Student: The target is a phosphoribosyltransferase domain-containing protein from unclassified Candidatus Bathyarchaeota.

Target sequence: MSIGEKPIGWRQLHRLIGELADGIRASNFKPDIIIGLGRRGWVFARLLSDHLGVSDLITLHASIPIDVGRISLELRNRRILIAFDVEEAADALGDAIQNLRDYGASEIRTATLLLPRSSKIAVDYHHSLGEEVIYPWELHRRRGA

Starting minibinder: MRRPFSPYDFRVNREQAPLIAEAFLDFGLSPENVRVEPDPEAEDAEDAERRENAMVVRVLIPE

In silico complex, binder last:
């Protein structure tokens, strides 16, 4: 019985990611590159790549300052999808977007799995959830549960 | 094995590769589902630094 947190299994995670990918396709956004921002974002990006057929995956740490200059891939005129987690990476998201624009990206859109009701940030693709969740990889790391 | 490795892999440098691999192991993936390899698209690069440092981290996420 969860108190204040709801566990999500891998099966539910795959379903939610698939629905997110459906929304991205429905908007006719076809990213050339998926960037995972932060560790949770790396998982989301990895799963989205399978659903969207996008093979160029990049990792960024969710810490300011964001160093997109280390990305050796051509960013000029590329369409970029940033996958991130709000709790983990919201503070770094604006810096990441601005730096990618400075490097010539033609379009940048954002995806998060779950957008908290209390959040004020704009995210292009998301599910909504009213309570905190425990991701499957967080369950594996917990002891005494 | 539940699924073969995907062709969709993280392109990273040699310094980043172990950090990303360790993150996925910390997520609870078995070592057989995380693979670090030289980037095959850099195999013929003229720049020796790129040939030595371009890596991919291949990850199979369970269902």
């Amino acid at each position: 019985m969860s108190i204040g947190e709801k566990p999500i299994g891998w099966r539910q995670l795959h379903r939610l990611i698939g629905e997110l990918a459906d929304g991205i396709r429905a908007s006719n956004f076809k990213p050339d590159i998926i960037i995972g921002l932060g560790r949770r974002g790396w998982v989301f990006a990895r799963l989205l790549s399978d659903h969207l057929g996008v093979s160029d995956l990049i990792t960024l740490h969710a810490s300011i300052p964001i160093d997109v200059g280390r990305i050796s891939l051509e960013l000029r005129n590329r369409r970029i999808l940033i996958a991130f987690d709000v709790e983990e990476a919201a503070d770094a998201l604006g810096d990441a977007i601005q730096n990618l624009r400075d490097y010539g990206a033609s379009e940048i859109r954002t995806a998060t799995l779950l957008l908290p009701r209390s959040s004020k940030i704009a995210v292009d693709y998301h599910h909504s959830l009213g309570e905190e969740v425990i991701y499957p990889w967080e369950l594996h790391r917990r002891r005494g549960a | 094995m539940r699924r073969p490795f995907s062709p969709y892999d993280f392109r990273v440098n040699r310094e980043q590769a172990p950090l990303i691999a360790e993150a996925f192991l910390d997520f609870g993936l078995s070592p057989e589902n995380v693979r670090v390899e030289p980037d095959p698209e850099a195999e013929d690069a003229e720049d020796a630094e790129r040939r030595e440092n371009a890596m991919v981290v291949r990850v199979l996420i369970p269902e």

Tutor: All structures and outcomes here come from a prediction model rather than measurement, so real binding may differ.

Student: The first trial is F10W. The binder's F10 sits on a strand, against target W42, R46, L57 and T59. What happens?

Tutor: The swap is predicted to weaken binding. The model cannot place this variant reliably, so there are no new contacts to read. The larger ring may be hard to accommodate as this design sits.

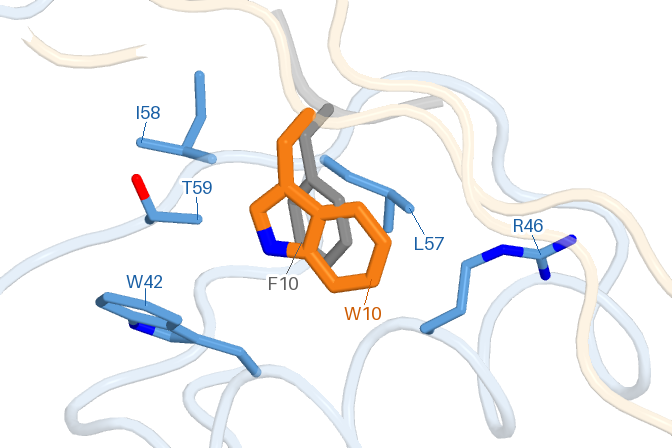
F10W overlaid on the earlier pose near target W42, R46, L57 and T59, with the old side chain gray, the new one orange and target residues blue. Each close-up shows one of several predicted models, with close polar atoms joined by dashes; only those that persist from model to model count as bonds in the text.

Student: What about F27M? On the binder's helix, F27 rests against target R39, V43 and W137.

Tutor: That ranks lower, with no dependable pose. Methionine is hydrophobic but flexible, and probably a poor substitute for a flat ring against these side chains.

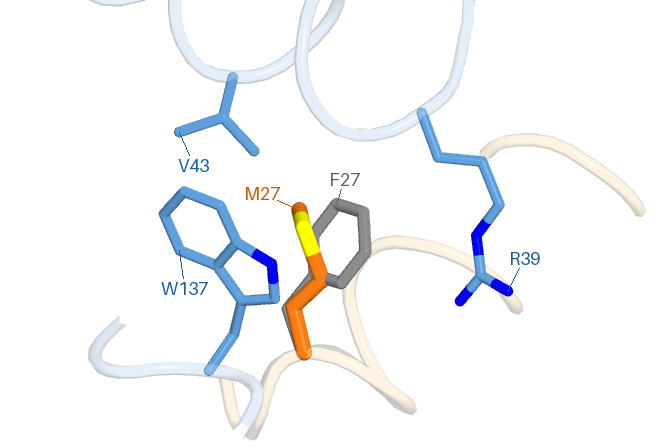
F27M overlaid on the earlier pose, with target R39, V43 and W137.

Student: And F27Y, at the same spot?

Tutor: It is less likely to bind, by the model, and its placement is uncertain. The ring survives, so aromatic character alone seems insufficient. The added hydroxyl may lack room or a hydrogen-bond partner.

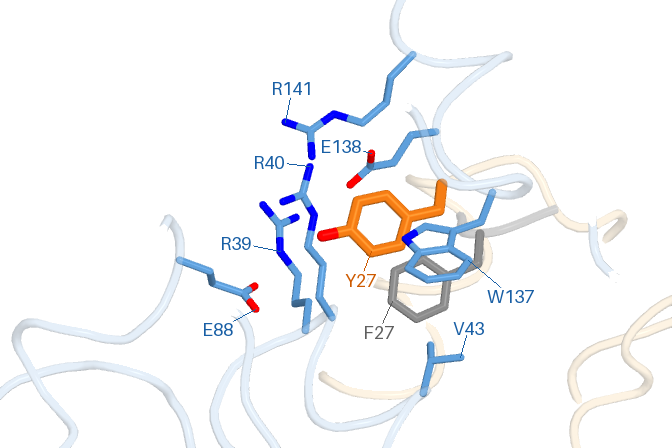
F27Y with target residues including R39, V43 and W137.

Student: How does F27S fare there?

Tutor: It is predicted to be deleterious, again without a clear pose. Small, polar serine would leave target V43 and W137 less covered. Together, these swaps suggest the site prefers phenylalanine's shape and nonpolar edge.

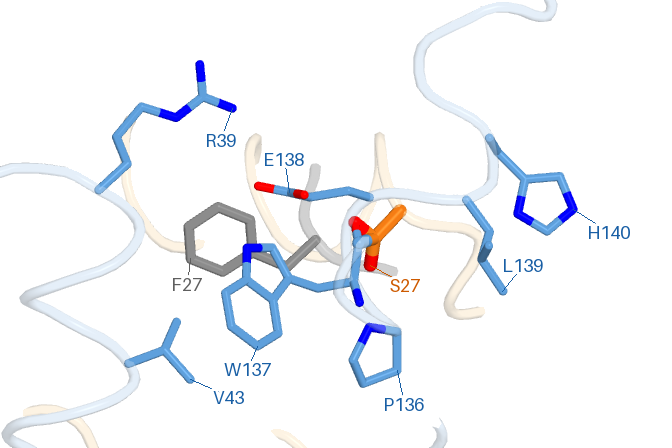
F27S with target residues including R39, V43 and W137.

Student: Next is V59I, on a binder strand. V59 lies against target R46 and hydrogen-bonds to it through the backbone.

Tutor: The model expects weaker binding and settles on no arrangement. Isoleucine has the same backbone, so its extra carbon may crowd R46 or disturb the binder's own packing.

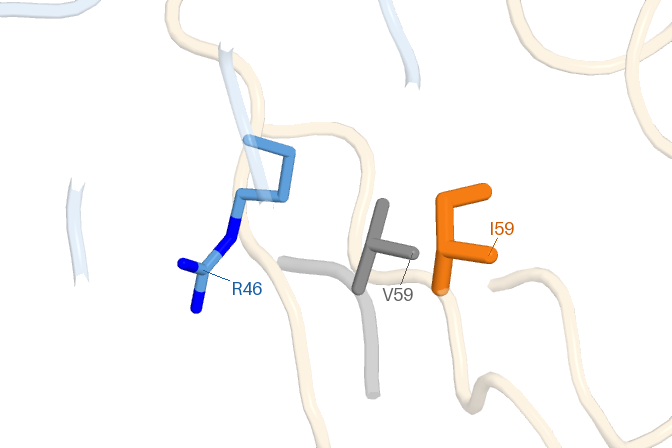
V59I beside target R46.

Student: What does V12A do? This binder strand residue only grazes target T59.

Tutor: It is predicted to be beneficial, and becomes the best design so far. A12 makes no consistent target contact, and binder E63 loses its contact with target H14. The contacts don't explain the gain, though a smaller side chain might let its neighbors settle better.

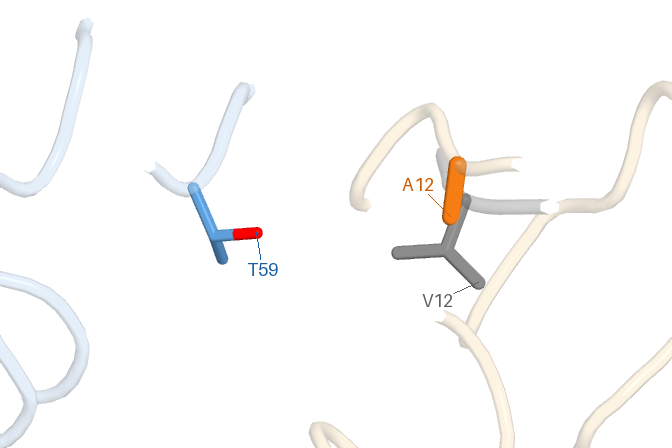
V12A near target T59.

Student: With A12 carried forward, what about Y8W? In a binder loop, Y8 now touches target R46, S49, G53, V54 and S55.

Tutor: This ranks lower than the best design so far. The binder shifts, and its W8 lies against target W10, V43, R46 and L47. Binder Q16 and L19 reach target I64, and binder R11 trades its backbone bond with target L57 for one with T59. Meanwhile, binder D26 loses its salt bridge to target R39, and binder F27 leaves target V43. The bigger ring seems to find a different hydrophobic patch at the expense of existing contacts.

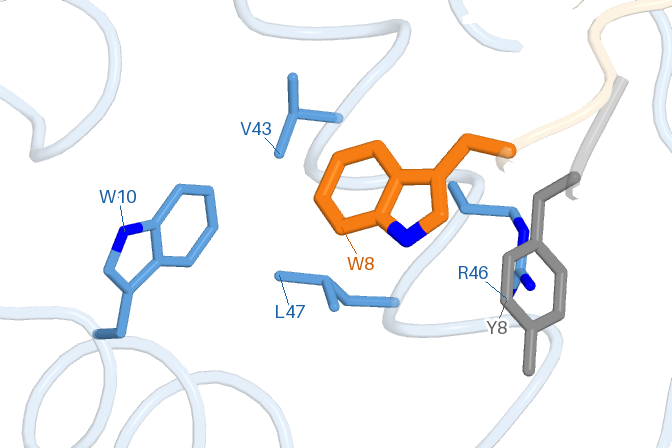
Y8W, with the old binder overlaid on the new pose, near target W10, V43, R46 and L47.

Student: Then F24W, where the binder's helix meets target W42 and V43?

Tutor: That is predicted to diminish binding sharply, and no trustworthy pose emerges. The space between binder and target helices may be too tight for a double ring.

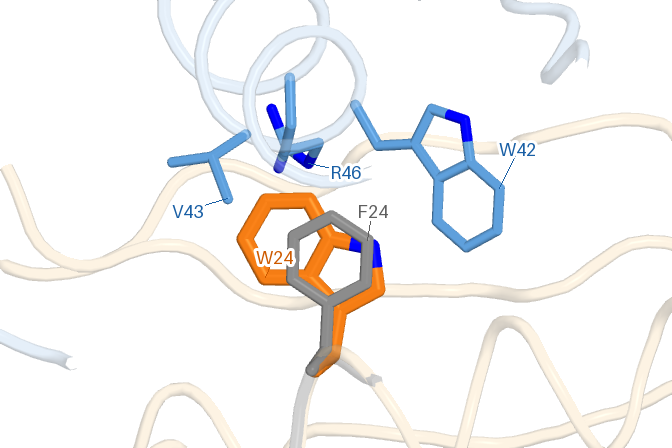
F24W overlaid on the earlier pose, with target W42, V43 and R46.

Student: What about Q16L? Q16 is on the binder's helix and just brushes target T59.

Tutor: It ranks far lower, and the model is unsure where the binder goes. So light a contact doesn't explain a loss that large. Perhaps this partly exposed position needs a polar side chain.

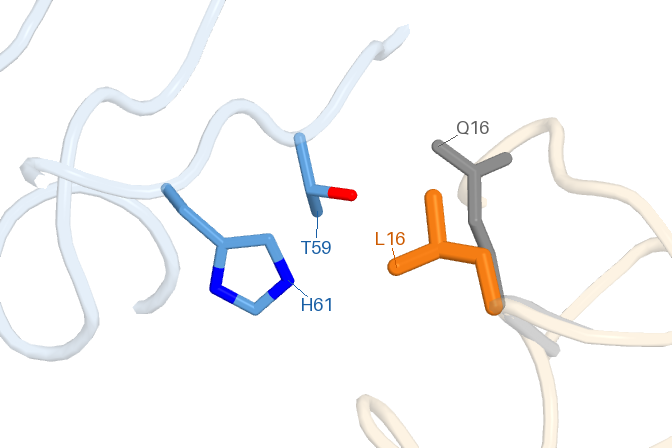
Q16L near target T59 and H61.

Student: And Y8M, replacing the binder's ring beside target R46, S49 and G53 through S55?

Tutor: It is much less likely to bind, by the model, with no reliable placement. Since tryptophan also falls short, tyrosine's particular size and polar tip may suit this partly polar surface.

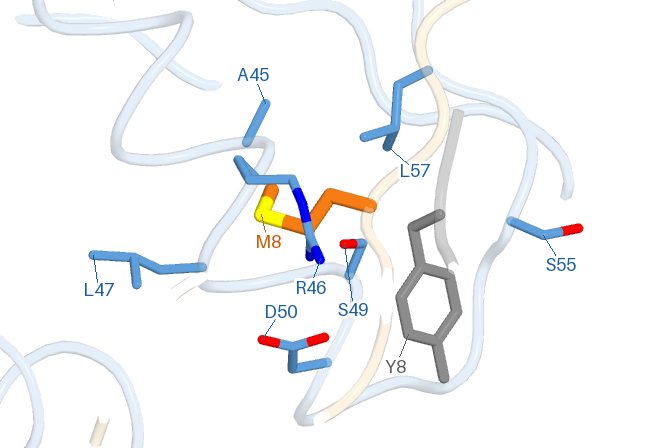
Y8M overlaid on the earlier pose, with target residues including R46, S49, D50 and S55.

Student: How about F10L? Binder F10 currently contacts target W42, R46, L57, I58 and T59.

Tutor: The swap is predicted to weaken binding. L10 keeps R46, L57 and T59 but misses I58 and W42. Binder A23 and F24 also lose W42, although binder L19 gains it, and binder R11 loses target L73. Leucine is probably too small to hold this cluster together around W42.

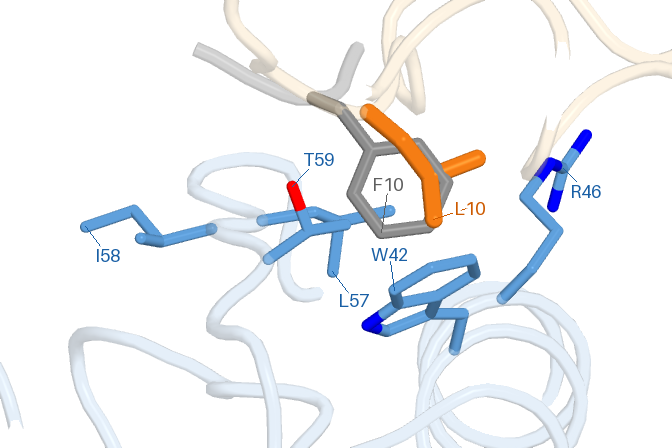
F10L with target W42, R46, L57, I58 and T59.

Student: What happens with P62A? This proline, near the binder's end, makes only slight contact with target H14.

Tutor: It is predicted to be strongly deleterious, leaving the pose undetermined. That faint contact hardly accounts for it. Proline restricts the backbone, so it may hold the end of the strand in shape.

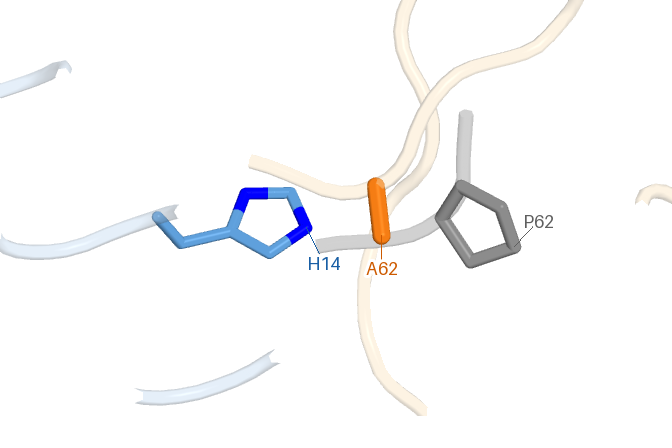
P62A overlaid on the earlier pose, beside target H14.

Student: And F24Y, at the binder position facing target W42 and V43?

Tutor: That ranks far lower, with no convincing pose. Both tyrosine and tryptophan add bulk and a polar group, which a snug hydrophobic site would be expected to resist.

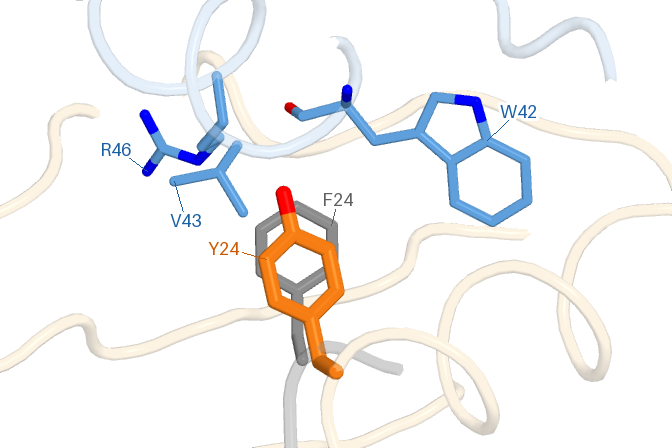
F24Y with target W42, V43 and R46.

Student: Next is L19Q on the binder's helix. L19 has only a glancing contact with target W42.

Tutor: This is predicted to boost binding, so Q19 joins A12 in the best design so far. Glutamine forms a hydrogen bond to target H61. It plausibly suits the interface rim, where an amide can reach a polar partner and leucine was burying little.

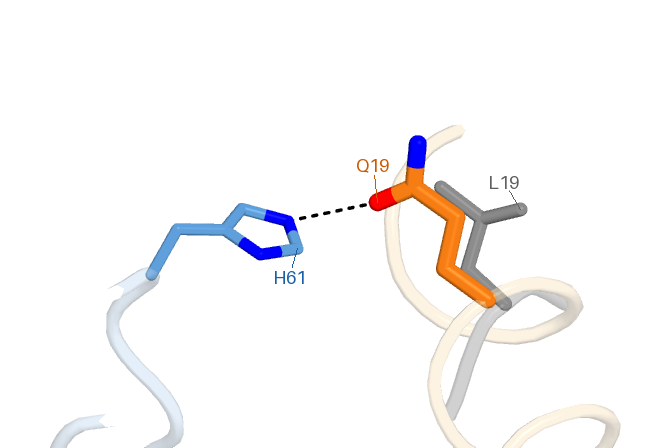
L19Q beside target H61.

Student: What about F10W on this background? Binder F10 touches target W42, R46, L57 and T59.

Tutor: Here it is predicted to strengthen binding, and it is carried forward. The binder's W10 touches the same residues, but the pose shifts. Binder Y8 gains target L47, binder D9 makes a backbone hydrogen bond to target R46, and binder Q19 settles against target W42. Binder R11 gives up its salt bridge to target D56, its backbone bond with L57 and its contact with L73.

The same swap ranks lower on the starting design, so its effect depends on context. V12A, L19Q or both may allow a position that fits the larger ring, but the trials don't separate their roles.

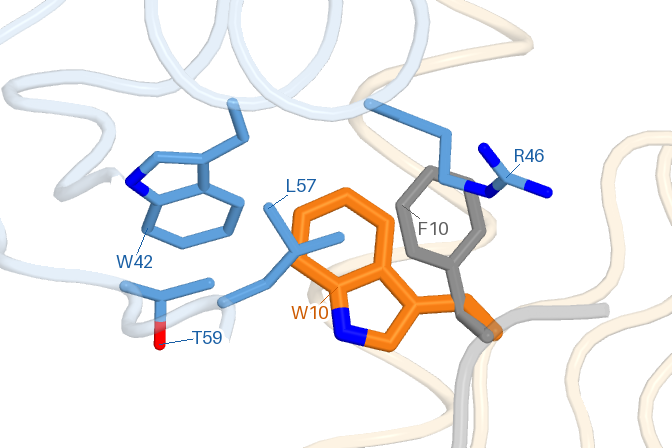
F10W, with the old binder overlaid on the new pose, near target W42, R46, L57 and T59.

Student: And E22D? On the binder's helix, E22 lies against target R39 and makes a backbone hydrogen bond to it.

Tutor: It is predicted to be neutral, so E22 stays. The shorter aspartate loses the side-chain packing but keeps the charge and the backbone bond, which may be what matters here.

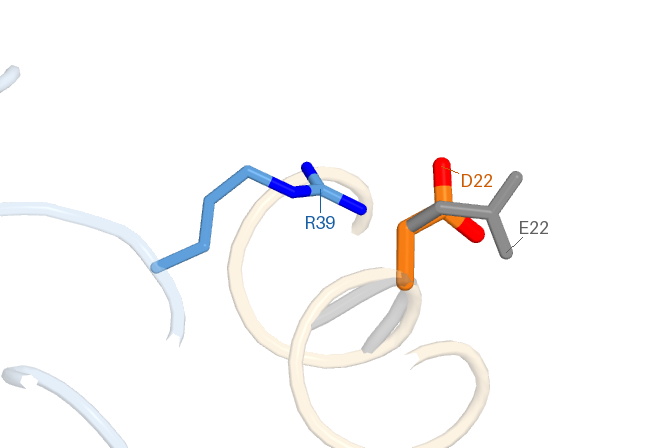
E22D beside target R39.

Student: Which design is best overall?

Tutor: The one with F10W/V12A/L19Q. It ranks far higher than the start, and the model is confident about its interface.

Final sequence: MRRPFSPYDWRANREQAPQIAEAFLDFGLSPENVRVEPDPEAEDAEDAERRENAMVVRVLIPE

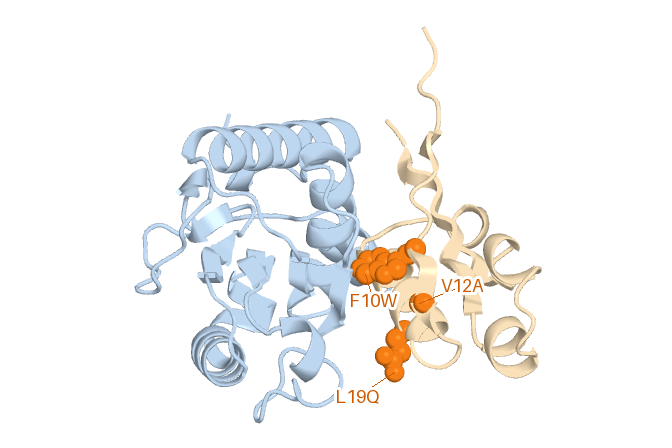
The final complex, with the target pale blue, the binder pale orange and side chains that differ from the start as orange spheres.

Student: So what does this target want from a binder?

Tutor: The predictions favor a cluster of aromatic rings around the target helix bearing W42, V43 and R46. Binder position 10 covers target W42, R46, L57 and T59, with tryptophan preferred once A12 and Q19 are present. Binder F24 covers target V43 and R46, while binder F27 reaches target W10, L13, R40, V43, F44 and W137. Binder Y8 lies against target R46, L47 and D50.

Around those rings, binder I20 and A23 meet target W42, and binder L29, I61 and P62 meet target W10. Polar contacts frame the patch: a salt bridge from binder D26 to target R39, and backbone hydrogen bonds to target R39, R46, H14 and W137. The model prefers a small residue at binder position 12 and glutamine at 16 and 19, and accepts either acid at 22.

The predictions argue against enlarging F24 or V59, adding a hydroxyl to F24 or F27, replacing the interface rings with non-aromatic side chains, putting tryptophan at position 8, or removing P62. They also favor judging each swap in its current background, since a ring that fits poorly in one pose may suit another.